# Mutating an antibody Fv against a heavy-metal-associated domain

The target is a bacterial heavy-metal-associated domain-containing protein: MKTNLRTEDLTCPSCIKKIESGIGKKEGVSKVDVKFNLNKVTVEHDESVTGDELKNVIEKLGYPVKSVKSSA

The starting Fv, numbered sequentially along each chain, is: VH: EVQLVQSGAEVKKPGASVKVSCKASGYTFTSYDMHWVRQAPGQGLEWIGYIFLKLLIPTYARKFQGRVTMTADTSTSTVYMELSSLRSEDTAVYYCARFISEYYGGMAYWGQGTLVTVSS VL: DVQVTQSPSSLSASVGDRVTITCRSSQSEEYKNHIIEISWYLHKPGKAPQLLIYEDTDRASGVPDRFSGSGSGTDFTLTISSLQPEDFATYYCQQDLHNLYTFGQGTKVEIK

Predicted complex (target, then binder):
């Protein structure tokens, strides 16, 4: 499964590392990619992980999430 | 309507530099990246890099690191790509291009292209 | 540096044929845990490239539904379900991997 999350503006390279590390620790996540220029976090994960769980991880790191879109 | 208008053709000698401009209109200039792509005669498309205009941060393909500089003038909505130490292999049509939206990749808007010819 | 290889490099087809073009990433070890996203372009001599597909599968505005993108991981496909006379062009995939955007070498589609 692939989930795209749009954040509010990401303003620094350290945002990339924080989000990648936080998402990468979640069980069921295999890959994570952050495009700070598009405010986009893309996550490959199994069916045990939901988009809302991924949103919560990112928001707890301090990065508001504007939208979540998942595909099988 | 989104428009990207580039500066005119250039003829340069090896070792010189060229600076190509791309003037944008019809959208909020600083909300999008500007990418540069070239095509040499008989060759495919080659990505050079982009500048993230919200923060004025460029990213360059490794092949061009050290030779390319991308800058912008937000007061005129214009992006510049300067390529130095020109070689004959740099002869190409150079395009500026913008993504389809603020949120998705995919270069939907292209300038008309600028021919740069490097010859002795 | 990451590389992207299209297959085939060229093909000949008739109007109405189903055409399939593949795009394969040979991503480096340093980006192996990052996600690849693909866009597809049509390019004719003397014109700027035209975006067909972005985000692997989404058609750009005005692109006919005979064009479809599919695939995931390192292997991606552009399919033209029924080739039309205006579809003779060179097609490029473009890989977005860790904010590096790399074009494939192109696939020239010619009419028989």
């Amino acid at each position: 499964m692939k989930t795209n999350l749009r954040t509010e503006d990401l303003t620094c390279p350290s945002c990339i590392k924080k989000i990648e590390s936080g998402i990468g620790k979640k069980e069921g996540v295999s890959k994570v990619d952050v495009k700070f220029n598009l405010n986009k976090v893309t996550v490959e994960h199994d069916e045990s992980v939901t988009g809302d769980e991924l949103k919560n991880v990112i928001e707890k790191l301090g990065y508001p999430v504007k939208s979540v879109k998942s595909s099988a | 309507e989104v428009q990207l208008v580039q500066s005119g053709a250039e003829v340069k000698k090896p070792g010189a530099s060229v600076k190509v401009s791309c003037k944008a209109s019809g959208y909020t200039f600083t909300s999008y990246d500007m990418h540069w792509v070239r095509q040499a005669p008989g060759q495919g498309l080659e990505w050079i890099g982009y500048i993230f205009l919200k923060l004025l941060i460029p990213t360059y393909a490794r092949k061009f690191q050290g030779r390319v500089t991308m800058t912008a003038d937000t007061s005129t909505s214009t992006v510049y790509m300067e390529l130095s130490s020109l070689r004959s292999e740099d002869t190409a049509v150079y395009y500026c291009a913008r993504f389809i939206s603020e949120y998705y990749g995919g270069m939907a808007y292209w300038g008309q292209g600028t021919l740069v010819t490097v010859s002795s | 540096d990451v590389q992207v290889t299209q297959s085939p490099s060229s093909l000949s087809a008739s109007v109405g044929d189903r055409v399939t073009i593949t795009c394969r990433s040979s991503q480096s070890e340093e980006y192996k845990n990052h996600i690849i996203e693909i866009s597809w372009y049509l390019h004719k001599p003397g014109k700027a490239p035209q975006l067909l597909i972005y985000e692997d599968t989404d058609r750009a505005s005005g692109v006919p539904d005979r064009f479809s993108g599919s695939g995931s991981g390192t292997d991606f496909t552009l399919t033209i379900s029924s080739l039309q006379p205006e579809d003779f062009a060179t097609y490029y995939c473009q890989q977005d991997l860790h904010n590096l955007y790399t074009f494939g070498q192109g696939t020239k589609v010619e009419i028989k």

Every structure and every effect on binding described here is predicted by computation, not measured.

## The heavy loops and light CDR3

Q: Heavy F99 rests against target L38, and light D96 packs and forms a salt bridge with target K35. Would heavy F99->T with light D96->E make predicted binding worse or better?

A: Worse, so the starting design remains the parent. The mutant cannot be placed reliably on the target, leaving its contacts unknown. Threonine may cover the leucine less well than a ring does, but the two mutations cannot be judged separately.

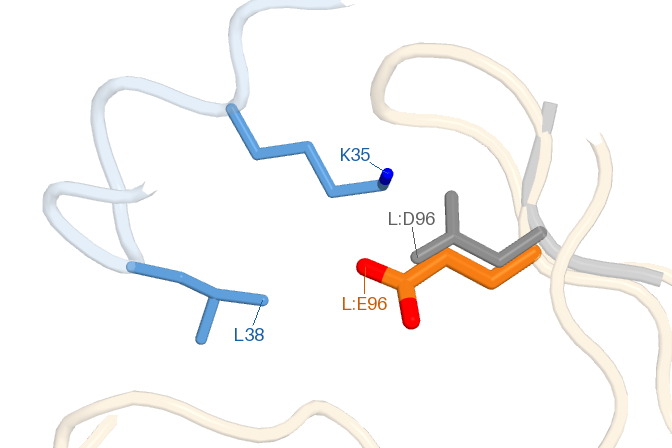
Light D96->E, with the old side chain gray, the new one orange, and target K35 and L38 blue. These views use one predicted model apiece and draw its polar contacts as dashes; a bond that most other predictions lack is treated as absent in the text.

Q: Heavy Y50 lies against target N37, while light D96 pairs with target K35. What is the predicted consequence of heavy Y50->F with light D96->E?

A: Enhanced binding, and this mutant becomes the parent. Heavy F50 still meets target N37, and light E96 keeps the packing and salt bridge, although it nears the like charge of target D33. Heavy Y103 stops packing against target R6. The longer acid may reach the lysine more comfortably, but the contacts show no clear gain.

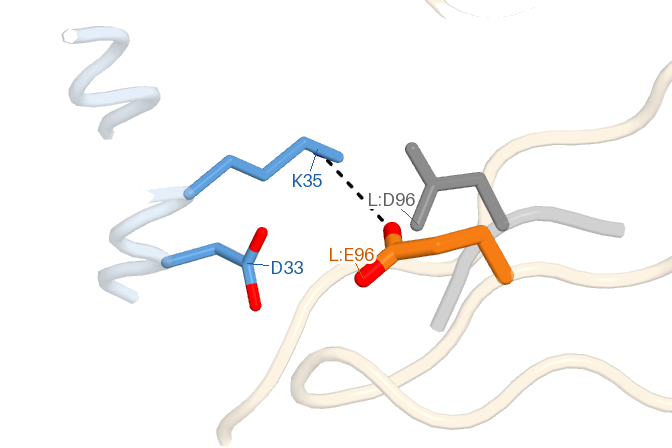
Light D96->E beside target D33 and K35.

Q: Heavy L55 sits against target T11 and F36, and light H98 only grazes target E20 and D33. How is heavy L55->P with light H98->F expected to fare against the parent?

A: It fares far worse and is dropped. No dependable bound structure emerges. Proline could both remove the leucine's packing and distort heavy CDR2, though the light mutation may contribute.

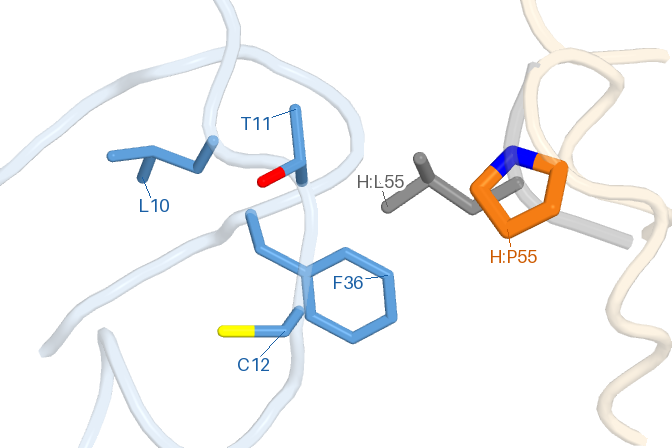
Heavy L55->P with target L10, T11, C12 and F36.

Q: Heavy F52 covers target F36 and N37, and heavy F99 covers target L38. Is modelled binding tighter, looser or the same with heavy F52->Y and F99->G?

A: Looser, so the parent stays. Heavy Y52 keeps the same partners, but heavy G99 makes no lasting contact, and contacts shift in heavy CDR2, heavy CDR3 and light CDR1. Glycine plausibly leaves the target's leucine uncovered and makes its own loop more flexible.

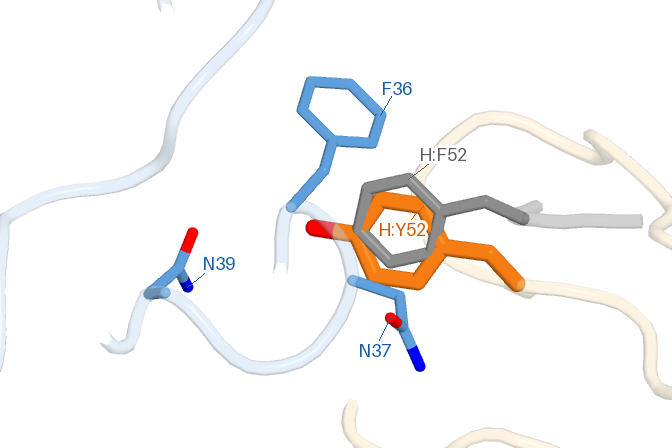
Heavy F52->Y near target F36, N37 and N39.

Q: Heavy F99 touches target L38, and light N99 hydrogen-bonds to the backbone of target V34. Would heavy F99->T with light N99->Y be worth keeping?

A: Not especially; predicted binding barely changes, and neither is kept. Heavy T99 loses hold of the target, while light Y99 retains the hydrogen bond and adds packing against target K35, F36 and N37. A ring gained on one chain may offset a ring lost on the other.

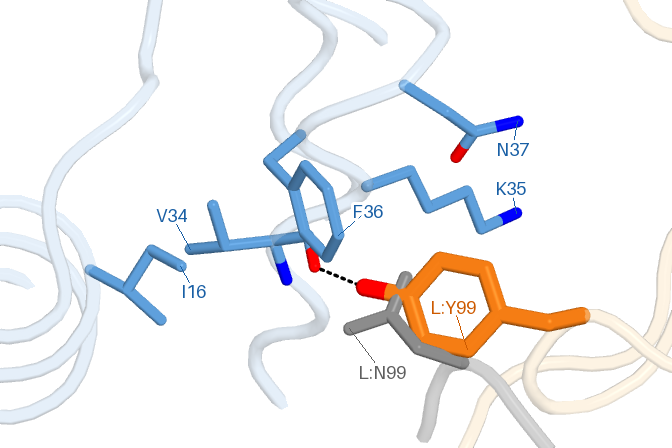
Light N99->Y with target I16, V34, K35, F36 and N37.

Q: Heavy Y104 leans on target R6, and light N99 bonds to the backbone of target V34. Does heavy Y104->K with light N99->F send predicted binding up or down, or leave it flat?

A: Up, and both mutations enter the parent. Light F99 trades the hydrogen bond for packing against target K35, F36 and N37, while heavy K104 only brushes target L38 and K40. Among other shifts, heavy F52 reaches target T11 and heavy Y103 packs against target R6. Adding a ring while retaining heavy F99 is a likely benefit, though the lysine's share is unknown.

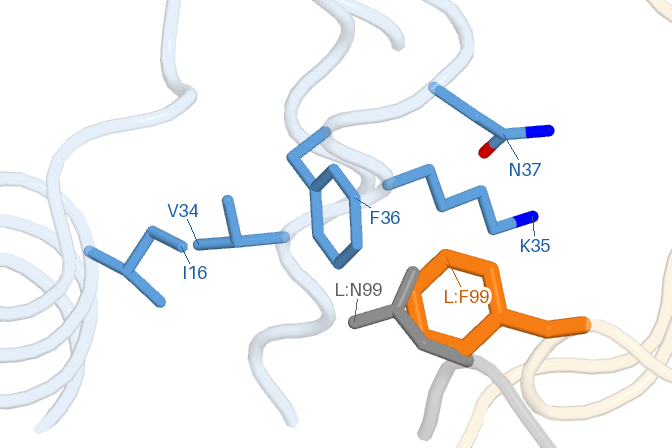
Light N99->F with target I16, V34, K35, F36 and N37.

## Light CDR1 and the aromatic contacts

Q: Light N33 skims target K31 and V32, and light F99 lies across target K35, F36 and N37. Would light N33->W with F99->Y make predicted binding worse or better?

A: Far worse, and the parent stands. Light W33 gains no real contact for its bulk. Light Y99 bonds to the backbone of target V34 but no longer covers target N37. Accommodating the hydroxyl may shift the ring, and tryptophan may disturb light CDR1; these small contact changes do not explain so large a drop.

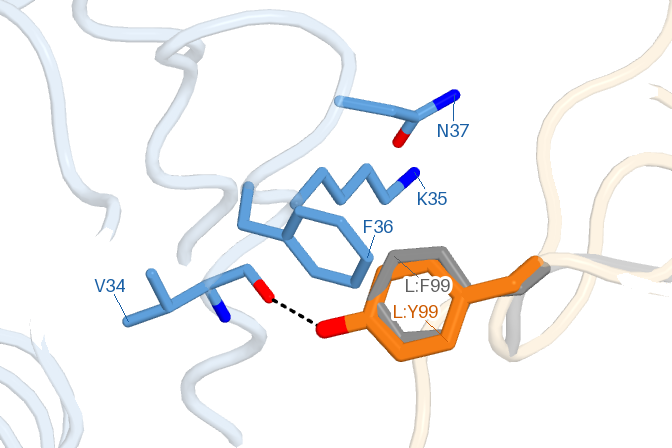
Light F99->Y beside target V34, K35, F36 and N37.

Q: Light E37 forms salt bridges with target K2, K35 and K40 and a hydrogen bond with target N4. Light F99 covers target K35, F36 and N37. What is the computed consequence of light E37->D with F99->M?

A: Greatly reduced binding, so both are discarded. Light D37 keeps its bridges to target K2 and K35 but loses target K40 and N4. Light M99 merely grazes target I16, F36 and N37. The shorter acid probably lacks reach, and flexible methionine seems a poor substitute for a flat ring.

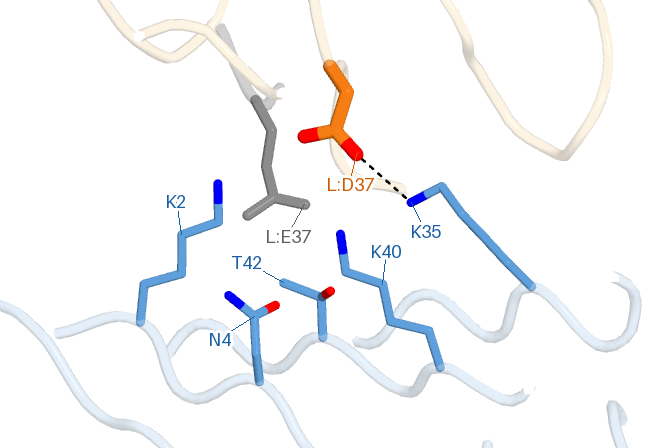
Light E37->D among target K2, N4, K35, K40 and T42.

Q: Heavy F50 rests on target N37, while light I38 has no consistent target contact. How is heavy F50->Y with light I38->L expected to fare against the parent?

A: It fares better and becomes the parent, restoring the original tyrosine. Heavy Y50 only just reaches target N37, and light L38 still has no stable partner on the target. The contacts do not explain the gain; leucine might adjust how the neighbouring loop residues sit.

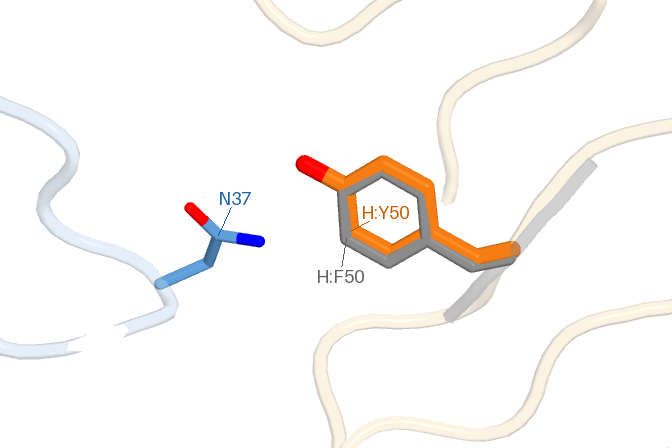
Heavy F50->Y next to target N37.

Q: Heavy Y103 lies against target R6, and light F99 against target K35, F36 and N37. Is modelled binding tighter, looser or the same with heavy Y103->E and light F99->Y?

A: Looser, so neither carries forward. Heavy E103 makes a backbone hydrogen bond to target R6 and a salt bridge with target K66. Light Y99 again bonds to target V34 and leaves target N37, and heavy F52 and L55 lose target T11. The new polar contacts apparently fail to repay the lost packing.

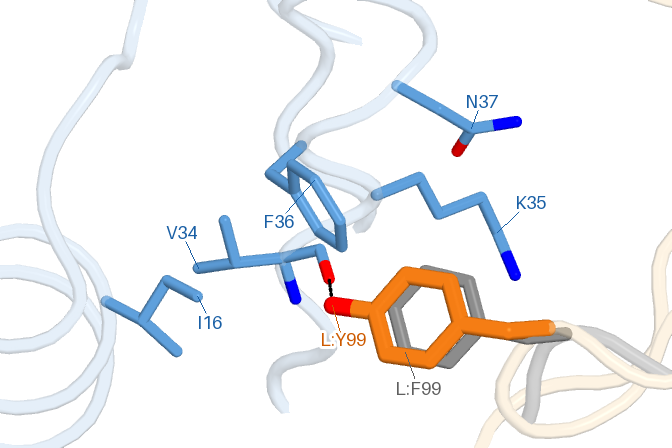
Light F99->Y with target I16, V34, K35, F36 and N37.

## The light chain's acids and their surroundings

Q: The backbone of light I36 hydrogen-bonds to target K2, and light E55 pairs with target K40 and K69. Would light I36->T with E55->R be worth keeping?

A: No, predicted binding declines sharply. The mutant's placement is too uncertain to read contacts from. Arginine would put a positive charge among lysines, making repulsion a likely cause, although threonine could also unsettle light CDR1.

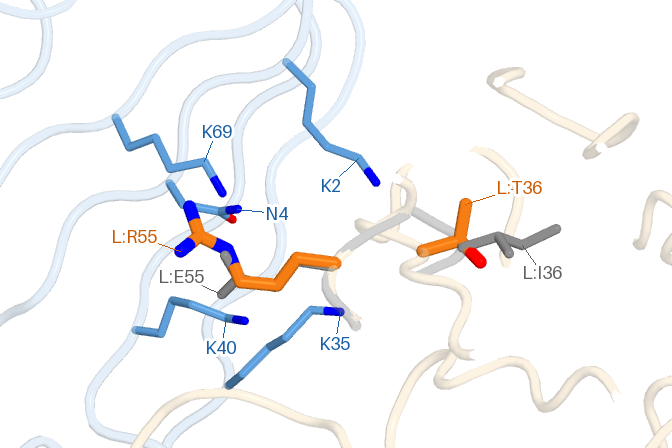
Light E55->R and I36->T laid onto the parent's pose, with target K2, N4, K35, K40 and K69.

Q: Light E30 makes no regular target contact, while light E96 both packs and pairs with target K35. Is predicted binding up, down or flat with light E30->L and E96->D?

A: Down, leaving the parent unchanged. Light L30 finds no firm contact, and light D96 keeps the salt bridge without the packing. Heavy F52 and L55 slip off target T11. Glutamate's extra methylene may help it lie along the lysine, though an effect of the leucine cannot be excluded.

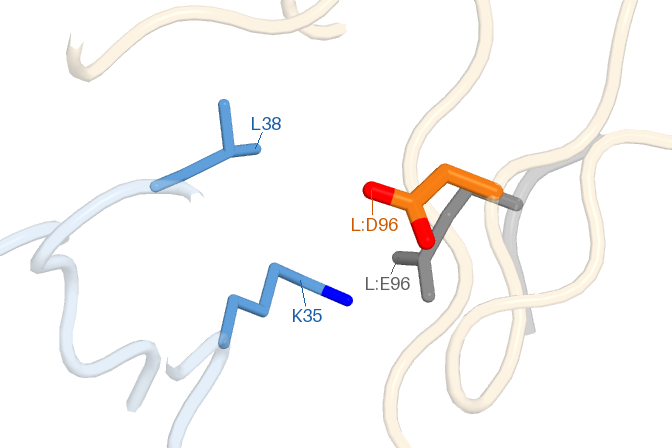
Light E96->D near target K35 and L38.

Q: Light N33 brushes target K31 and D33, and light H34 packs and hydrogen-bonds with target D33. Would light N33->G with H34->Y make predicted binding worse or better?

A: Worse, and the mutant is set aside. Light G33 scarcely reaches target K31, light Y34 only skims target K31 and D33, and light I36 loses its backbone bond to target K2. Tyrosine may be too long to reproduce the histidine's hydrogen bond, while glycine may loosen the loop.

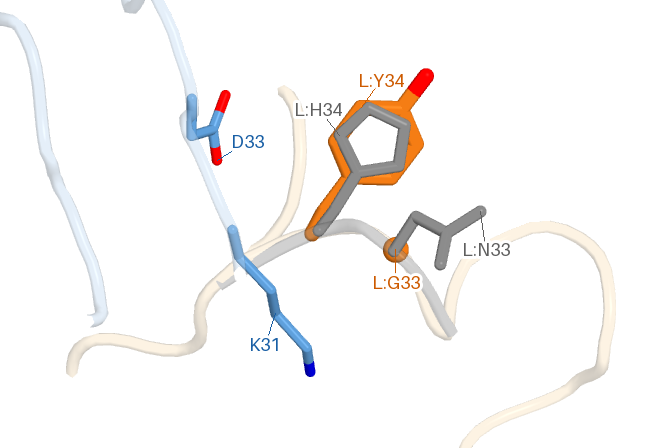
Light H34->Y and N33->G with target K31 and D33.

Q: Light D58 forms a salt bridge with target K69, and light Y101 has glancing contact with target N37 and L38. What is the predicted consequence of light D58->G with Y101->H?

A: Greatly reduced binding, so the parent is retained. Neither new residue holds a target contact, and light K32 and I36 lose their backbone bonds to target K31 and K2. The missing salt bridge probably matters, and the tyrosine may support nearby loops despite touching so little of the target.

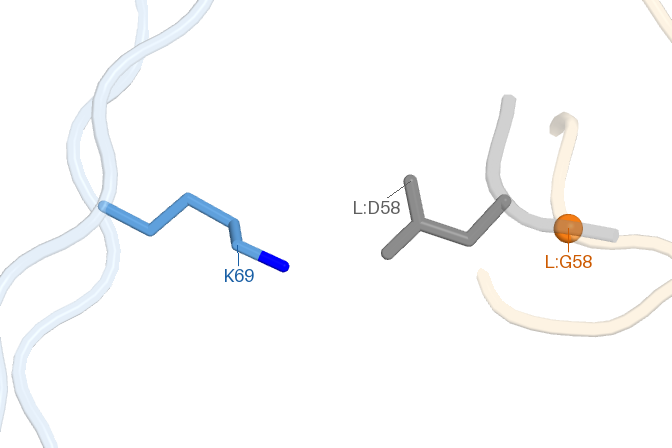
Light D58->G beside target K69.

Q: Light K32 makes a backbone hydrogen bond to target K31, and light E37 now pairs with target K40. How is light K32->D with E37->D expected to fare against the parent?

A: It fares far worse and is not adopted. Both interactions survive, but heavy F52 and L55 lose target T11, and light E55 loses target K69. The local contacts leave the drop unexplained. A shorter acid might keep its bridge only by shifting the whole Fv, and the charge reversal could also play a part.

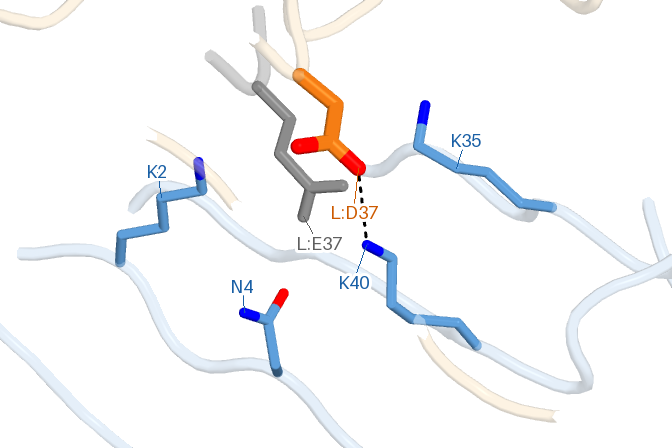
Light E37->D with target K2, N4, K35 and K40.

Q: Heavy F99 sits on target L38, and light N33 grazes target K31 and D33. Is modelled binding tighter, looser or the same with heavy F99->M and light N33->W?

A: Much looser, and both are dropped. There is no trustworthy arrangement of the complex to inspect. Both mutants carrying light W33 fall steeply, which casts suspicion on its bulk, but losing the heavy chain's ring may add to the cost.

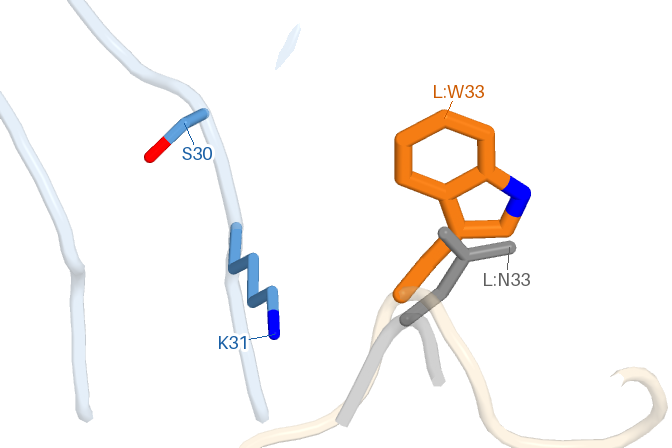
Light N33->W near target S30 and K31.

## The whole interface

The best design carries heavy Y104->K and light I38->L, D96->E and N99->F. It is predicted to bind far better than the start, with moderate confidence in the modelled interface. Its sequence is: VH: EVQLVQSGAEVKKPGASVKVSCKASGYTFTSYDMHWVRQAPGQGLEWIGYIFLKLLIPTYARKFQGRVTMTADTSTSTVYMELSSLRSEDTAVYYCARFISEYKGGMAYWGQGTLVTVSS VL: DVQVTQSPSSLSASVGDRVTITCRSSQSEEYKNHIIELSWYLHKPGKAPQLLIYEDTDRASGVPDRFSGSGSGTDFTLTISSLQPEDFATYYCQQELHFLYTFGQGTKVEIK

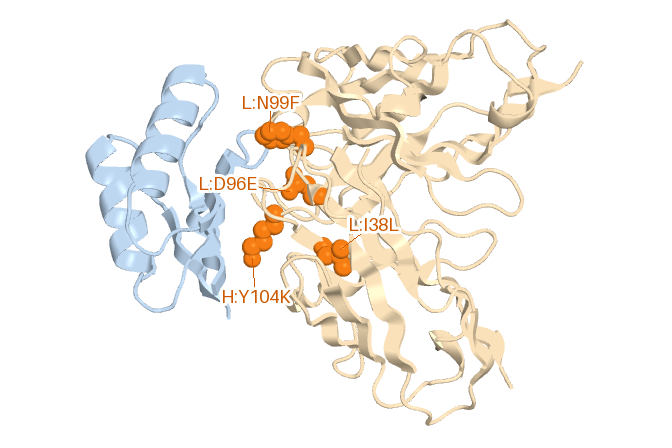
The final complex, with the target pale blue, the binder pale orange, and side chains that differ from the start as orange spheres.

Because the mutations come in pairs, preferences at single positions are inferences. The predictions favor nonpolar packing around the target's F36 to L38 loop and T11, supplied by phenylalanines at heavy 52, heavy 99 and light 99, together with heavy L55. Heavy Y103 covers target R6. Heavy D33 and K54, never varied, provide polar partners for target N37 and D9.

Along the target's strands, the predictions favor acids facing lysines: light E37 and E55 at target K40, light E55 and D58 at target K69, light D56 at target K2, and light E96 at target K35. Glutamate looks preferable to aspartate at light 37 and, more tentatively, light 96. Light H34 bonds to target D33, while light I35 spreads over the adjoining strand surface.

The changes to avoid, on these predictions, are positive charge at light 55, tryptophan at light 33, proline at heavy 55, glycine in place of a contacting side chain, and replacing the phenylalanine at position 99 of either chain, even when a new hydrogen bond results.